The target was the ubiquinone-binding protein of a Rhodospirillaceae bacterium.

Target sequence: MPKHRQIKTVGYTQDQMFDLVLDVQSYPEFLPWCLSSCVTNIEDTSFEAELLIGFKLLKERFGSCVRFERPYSIQVTPTYGPFRRMHNVWSFETNDHDSCRIIFCVDFEFKSIFLNKVMGVLFYEAVQKMVNCFEARARKKYGPPLEVSIPTELD

Starting minibinder sequence: MTQAELEQRVINLLQEAVPSGGPTRDDMLELARAVKATFPDKRRRAEISKVLLFLIGVILGEDSFDAAFEAFEEVEQ

Backbone model:
Amino acid sequence: MPKHRQIKTVGYTQDQMFDLVLDVQSYPEFLPWCLSSCVTNIEDTSFEAELLIGFKLLKERFGSCVRFERPYSIQVTPTYGPFRRMHNVWSFETNDHDSCRIIFCVDFEFKSIFLNKVMGVLFYEAVQKMVNCFEARARKKYGPPLEVSIPTELD
Amino acid sequence: MTQAELEQRVINLLQEAVPSGGPTRDDMLELARAVKATFPDKRRRAEISKVLLFLIGVILGEDSFDAAFEAFEEVEQ
């Protein structure tokens, strides 16, 4: 079973990045492949999400159950969609008071052996596009990342 | 064409994006023909094609998605 793990350190707090990823209702605003989203069955540490994913006329609905432990982790399991199985975990660790280490893990399986092979190789490129979108969103919502924008001698 | 050969063509297309603007229309037509030849069953081919077109859109952008979508439709005619 292919497991994919990517780690990124960003100049935003653990709470900021946790909130950004959890805000699934806002995904259509900044993920080009997310055409719409709906969040239902909201509970203390979980909710269900239904996303319309694709481009223009090529689109498909994905359902998932999202479970979370604020501000440490978000787990996503599909309730329906194209995967035979998929499990995704986001983990957020404070790197210091100004930054956050994000760990993205996914384990997936398509019905097609062909798609599993192709996705297993190309997964990194696809995730990098997603990460770029989240970083751009963070910049709009929270301003420039502190590590990039702060010369220590300005104050 | 074998599935392994098609796998390598897809991977090359998406990882080695041409510096001058990505895959051409002819590249997309060649891919679409290869997919049809490799997966003759229409139902299975539709599932494969949907995921491939999605990946093209995510990795190479919407213009590349448009070109690929048109090529895949043309080949299905």

All structures here were computed, and every effect on binding is a prediction drawn from them rather than a measurement.

Round 1 changed the binder's alanine 67 to leucine, phenylalanine 69 to tyrosine and glutamate 70 to arginine. All three sat in helix 4, and none had a lasting contact with the target. Predicted binding was about the same as for the starting design, which remained the current lead. Tyr69 reached the target's Leu58, but with no evident benefit, while the other new side chains stayed clear of the interface.

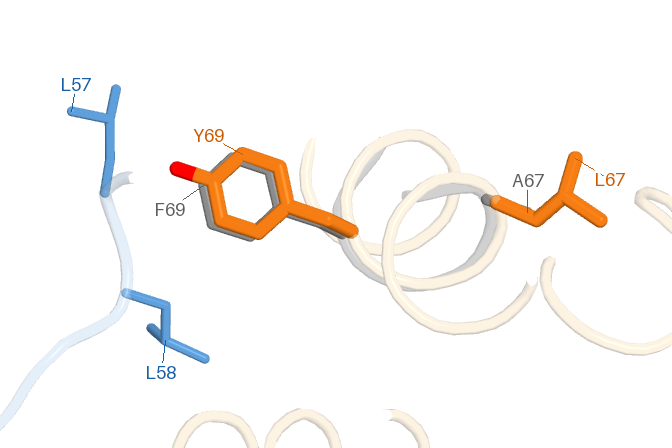
Phenylalanine 69 to tyrosine and alanine 67 to leucine are shown near the target's Leu57 and Leu58, with old side chains gray, new ones orange and target residues blue. Dashes in these pictures mark polar contacts in a single prediction; the discussion ignores those that don't recur across predictions.

Round 2 changed leucine 6 to valine in helix 1, where the leucine had rested against the target's Phe114. The predicted effect was unfavorable. Valine did not keep that contact, the binder's Glu7 left target Val118, and its Gln15 lost both its packing on Leu122 and its hydrogen bond to Glu125. Valine is short, branches near the backbone and suits helices poorly, so it may have unsettled this helix.

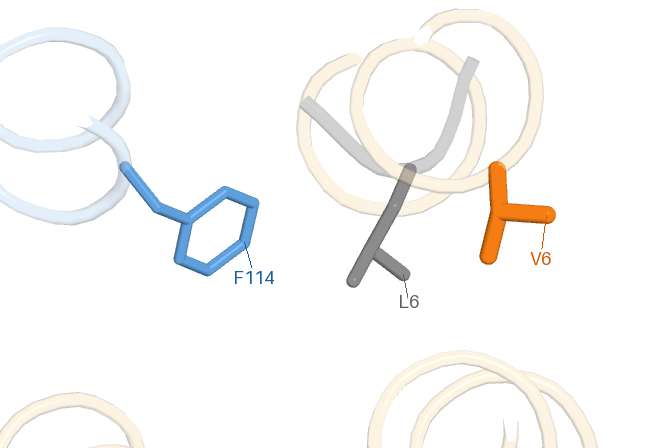
Leucine 6 to valine is shown with the target's Phe114.

Round 3 combined glycine 57 to aspartate, glutamate 62 to asparagine and phenylalanine 65 to histidine. Gly57 had grazed the target's Phe55, Glu62 had formed a salt bridge with Lys56, and Phe65 had covered Phe55 and Leu58. Predicted binding was greatly diminished, and the binder could no longer be placed reliably on the target. Added charge beside a greasy patch, a lost ion pair and a more polar ring could each have contributed.

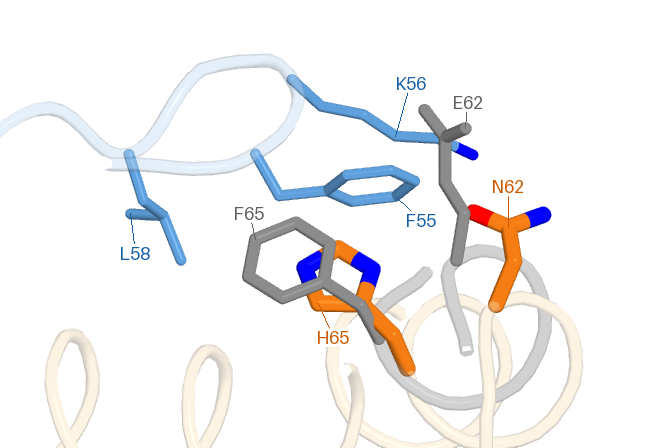
Phenylalanine 65 to histidine and glutamate 62 to asparagine are shown with the target's Phe55, Lys56 and Leu58.

Round 4 changed leucine 6, still lying against the target's Phe114, to lysine. This binder was predicted to bind far more strongly and became the current lead. Lys6 made no steady contact itself, but its neighbors shifted: Val10 and Ile11 settled onto Phe114, and Gln8 formed a hydrogen bond with target Lys117. Meanwhile Glu7 left the target's Lys117 and Val118, and Gln15 left Leu122. Valine had also given up Phe114, so losing that contact could not explain the gain. Lysine, comfortable in both helices and water, perhaps let helix 1 adopt a better position.

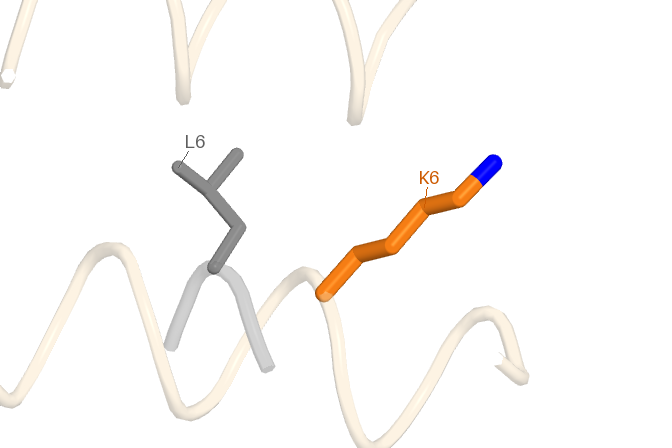
Leucine 6 to lysine is shown with the old binder laid onto the new pose and no target residue close enough to draw.

Round 5 changed proline 19 to alanine, phenylalanine 69 to tyrosine and glutamate 70 to arginine, all at positions without regular target contacts. The resulting binder outperformed the current lead in the predictions and replaced it, carrying these edits forward alongside Lys6. None of the new residues engaged the target, so contacts did not explain the gain. Alanine may have steadied helix 1, since proline lacks a backbone hydrogen bond donor, but the edit was never tested alone.

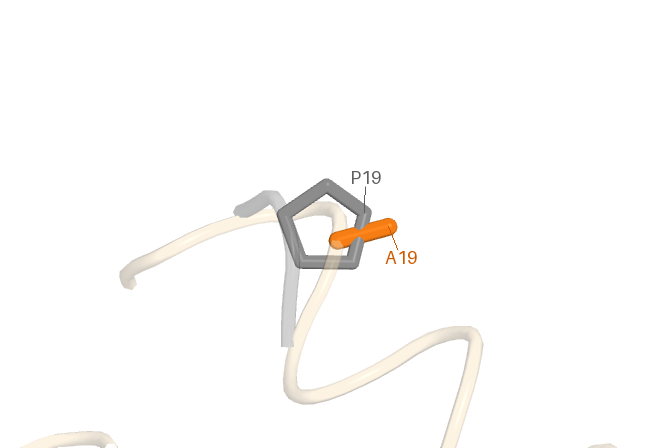
Proline 19 to alanine is shown, with no target residue near enough to draw.

Round 6 changed glycine 22 to aspartate in a binder loop that made no stable contact at this position. The predicted verdict was essentially unchanged binding, and the edit was dropped. Asp22 also stayed off the target, presumably in water, although the binder's Leu14 lost its contact with target Val118.

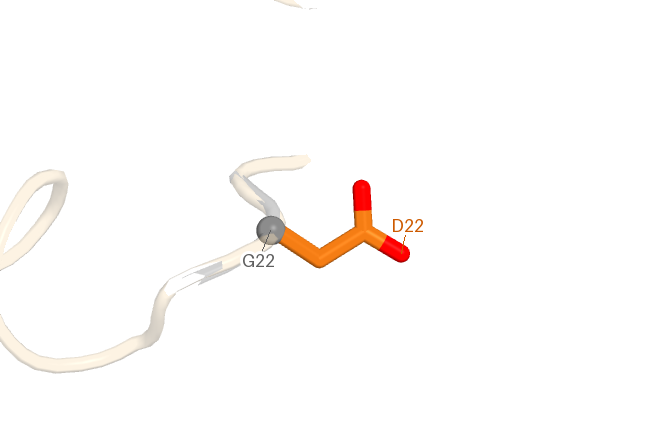
Glycine 22 to aspartate is shown, with no target residue in drawing range.

Round 7 changed glutamate 7 to lysine, leucine 14 to methionine and valine 51 to alanine. The old residues had touched the target's Phe114, Val118 and Leu115, respectively. The set brought no real predicted change from the current lead and was not kept. Lys7 and Ala51 retained the same partners, while Met14 moved to Leu122. Each position apparently still offered enough nonpolar surface, though opposing effects could have canceled.

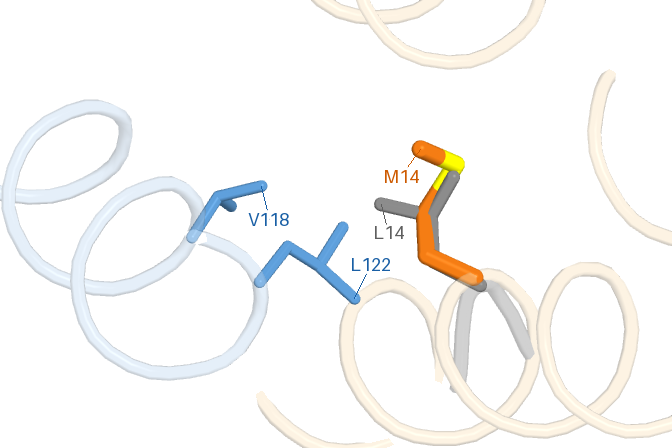
Leucine 14 to methionine is shown with the target's Val118 and Leu122.

Round 8 changed isoleucine 48 to valine in helix 3, where the isoleucine had packed against the target's Phe114 and Leu115. The edit had little predicted effect, so the current lead stood. The shorter valine held Phe114 but no longer reached Leu115, suggesting that this second contact was dispensable.

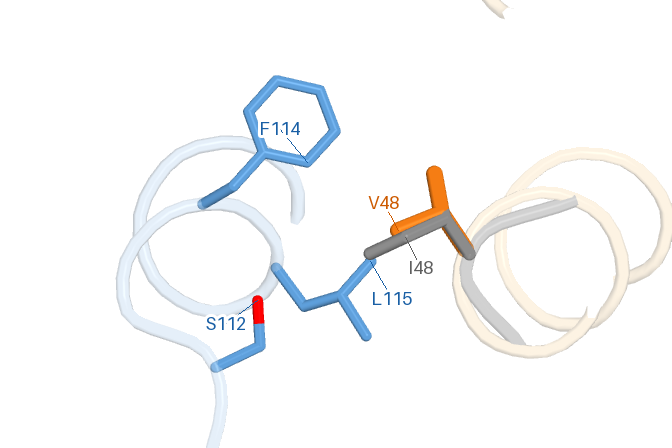
Isoleucine 48 to valine is shown with the target's Ser112, Phe114 and Leu115.

Round 9 changed leucine 14, which had lain against the target's Val118, to asparagine. Modeled binding was diminished. Asn14 touched Leu122 instead, and the binder lost the hydrogen bond from Gln8 to target Lys117 and the packing of Val18 on Glu125. New contacts from binder Leu55 to Leu122 and from Asp66 to Lys56 did not compensate. Methionine had made the same move to Leu122 in a design that held its ground, so the likelier trouble was a polar amide on a hydrophobic surface.

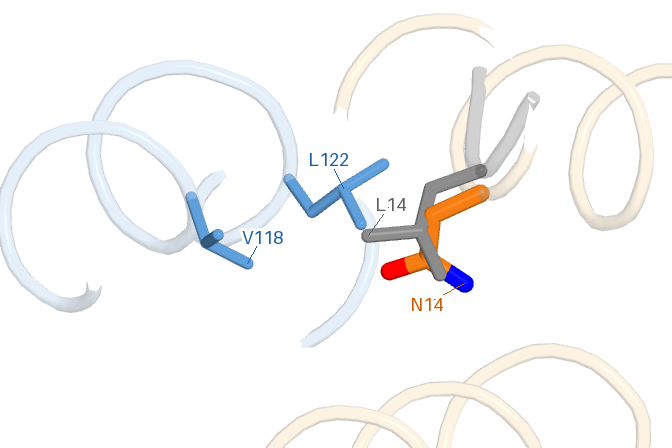
Leucine 14 to asparagine is shown with the target's Val118 and Leu122.

Round 10 changed valine 58 to isoleucine in helix 3. The valine had nestled among the target's Trp33, Phe55 and Ala126. This binder was expected to bind about as strongly as the current lead, which was retained. Ile58 kept the same partners, while the binder's Phe54 moved from Trp33, Ile53 and Phe55 toward Leu58, Lys59 and Glu60. The extra carbon seemed to be accommodated by trading one packing arrangement for another.

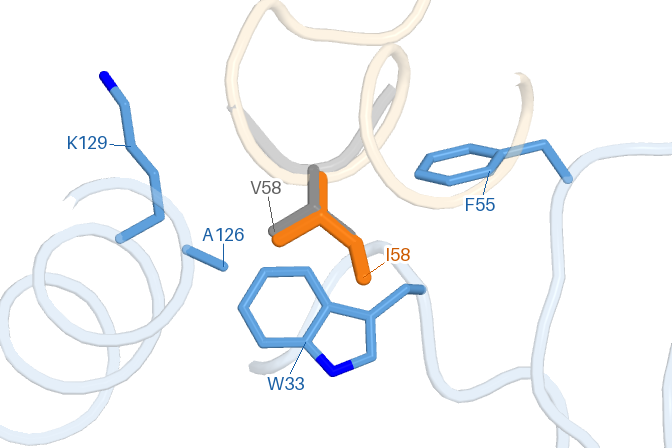
Valine 58 to isoleucine is shown with the target's Trp33, Phe55, Ala126 and Lys129.

Round 11 changed isoleucine 48, the neighbor of the target's Phe114 and Leu115, to tryptophan. The binder bearing it was predicted to underperform the current lead. Trp48 kept both partners and added Ser112, while binder Leu14 gained Val121 and Phe54 gained Leu58 and Lys59. However, Lys50 lost its salt bridge to target Glu60, Val51 left Leu115, and Leu53 left Leu58. The bulky ring probably pushed helix 3 out of position.

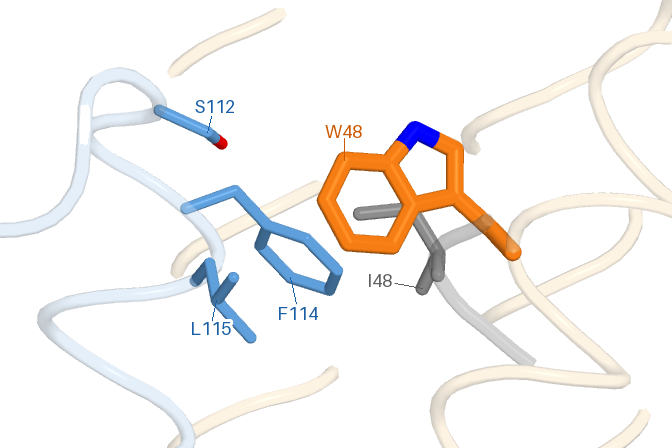
Isoleucine 48 to tryptophan is shown with the target's Ser112, Phe114 and Leu115.

Round 12 changed aspartate 66 to leucine in helix 4, where the aspartate had formed a salt bridge with the target's Lys56. The computed verdict was roughly unchanged binding, and the edit was set aside. Leu66 met target Leu57, as did the binder's Phe65 and Tyr69, while Val58 lost Phe55. New hydrophobic packing plausibly offset the missing ion pair.

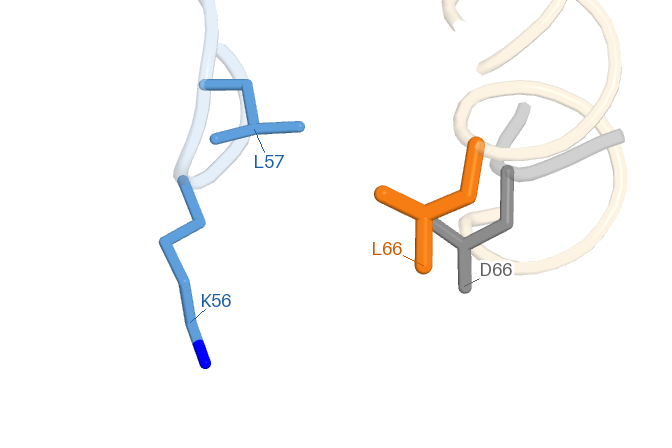
Aspartate 66 to leucine is shown with the target's Lys56 and Leu57.

Round 13 changed isoleucine 48 to threonine, again at the contact with the target's Phe114 and Leu115. Predicted binding stayed about level with the current lead, which remained in place. Like the similarly shaped valine, threonine kept only Phe114. Size therefore appeared to matter more here than strict hydrophobicity.

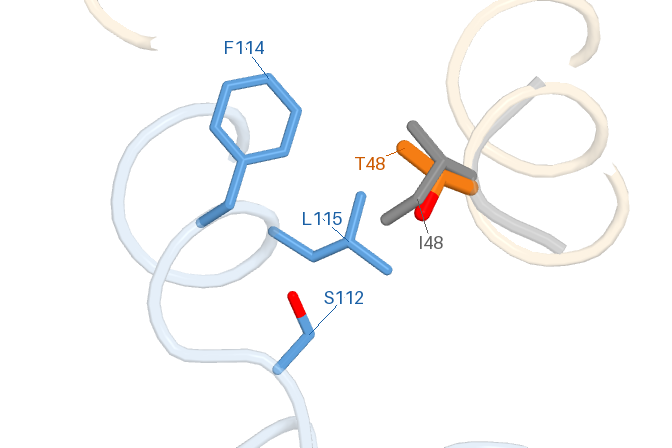
Isoleucine 48 to threonine is shown with the target's Ser112, Phe114 and Leu115.

Round 14 changed leucine 55 to tyrosine in helix 3, where the leucine had pressed against the target's Met119. The modeled effect was unfavorable. Tyr55 kept Met119 and also reached Leu122 and Ala126, so wider contact did not mean a better design. The rigid ring may have crowded the site or buried its hydroxyl without a partner.

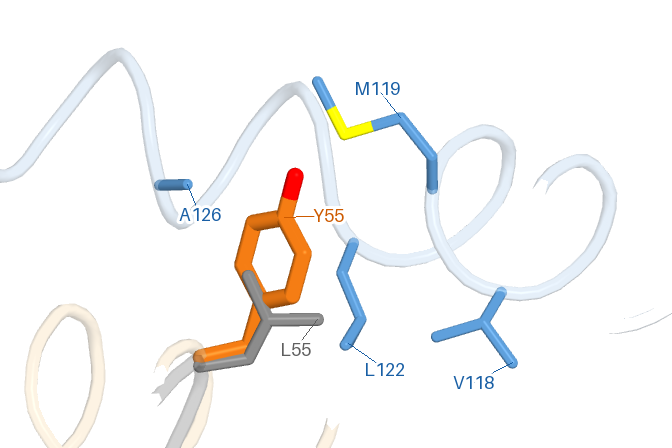
Leucine 55 to tyrosine is shown with the target's Val118, Met119, Leu122 and Ala126.

Round 15 changed glycine 22, the loop residue with no steady partner on the target, to asparagine. Predicted binding was preserved, and the current lead was kept. Like aspartate, asparagine formed no lasting contact, consistent with a position outside the interface.

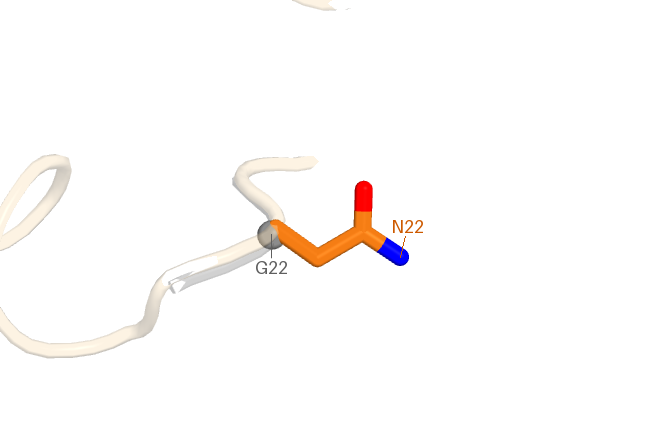
Glycine 22 to asparagine is shown, with no target residue close enough to appear.

Round 16 combined leucine 14 to histidine, phenylalanine 54 to methionine and aspartate 66 to asparagine. Leu14 had touched the target's Val118, Phe54 had spanned Trp33, Ile53, Gly54 and Phe55, and Asp66 had paired with Lys56. This binder was predicted to bind more weakly than the current lead. His14 only brushed Val118 and Leu122, Met54 lay along Gly54, Leu58 and Lys59, and Asn66 just grazed Leu57. Elsewhere, binder Leu55 gained Leu122 and Tyr69 gained Leu57, but Val18 lost Glu125 and Val58 lost Phe55. Poorer hydrophobic packing was a plausible cause, though no single edit could be blamed.

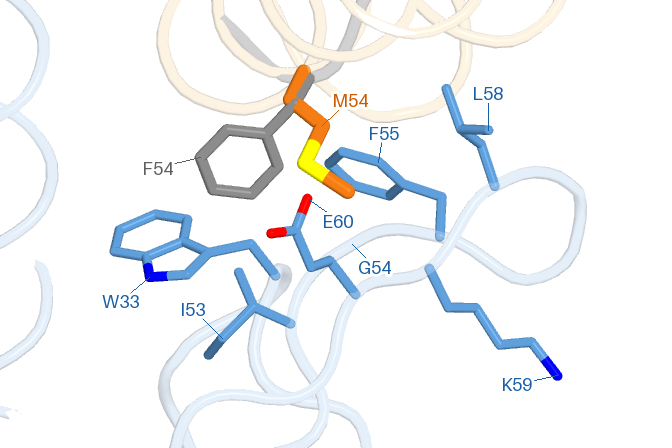
Phenylalanine 54 to methionine is shown with the target's Trp33, Ile53, Gly54, Phe55, Leu58, Lys59 and Glu60.

The best design overall came from round 5 and carried leucine 6 to lysine, proline 19 to alanine, phenylalanine 69 to tyrosine and glutamate 70 to arginine. It was predicted to bind far better than the starting design, with a confidently modeled interface.

Final sequence: MTQAEKEQRVINLLQEAVASGGPTRDDMLELARAVKATFPDKRRRAEISKVLLFLIGVILGEDSFDAAYRAFEEVEQ

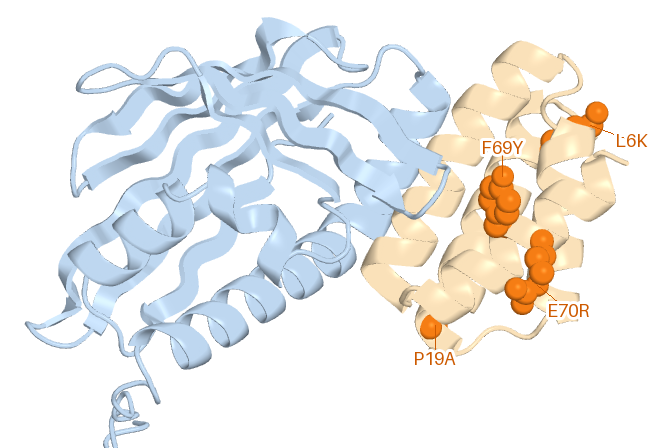
The whole final complex is shown with the target pale blue, the binder pale orange and side chains that differ from the start as orange spheres.

Overall, the predictions favored a binder that covered two largely hydrophobic regions of the target. On the helical stretch from Phe114 to Ala126, the binder's Val10, Ile11, Phe39 and Ile48 gathered around Phe114, Leu14 and Leu52 met Val118, and Val51, Leu55 and Ile59 covered Leu115, Met119 and Leu122. On Trp33 and the stretch from Ile53 to Leu58, the binder placed aromatic Phe54 and Phe65 and aliphatic Leu53 and Val58. Polar links completed the interface, from binder Gln8 to target Lys117, Lys50 to Glu60 and Asp66 to Lys56, although the last could be traded for leucine packing.

By position, the predictions favored lysine at binder position 6, a nonpolar side chain at 14, a modest branched one at 48, leucine at 55, and valine or isoleucine at 58. They argued against valine at 6, asparagine at 14, large rings at 48 or 55, and making positions 57, 62 and 65 aspartate, asparagine and histidine together. Both predicted gains came from new residues with no steady target contact, suggesting that how the binder's helices sat mattered more than adding contacts.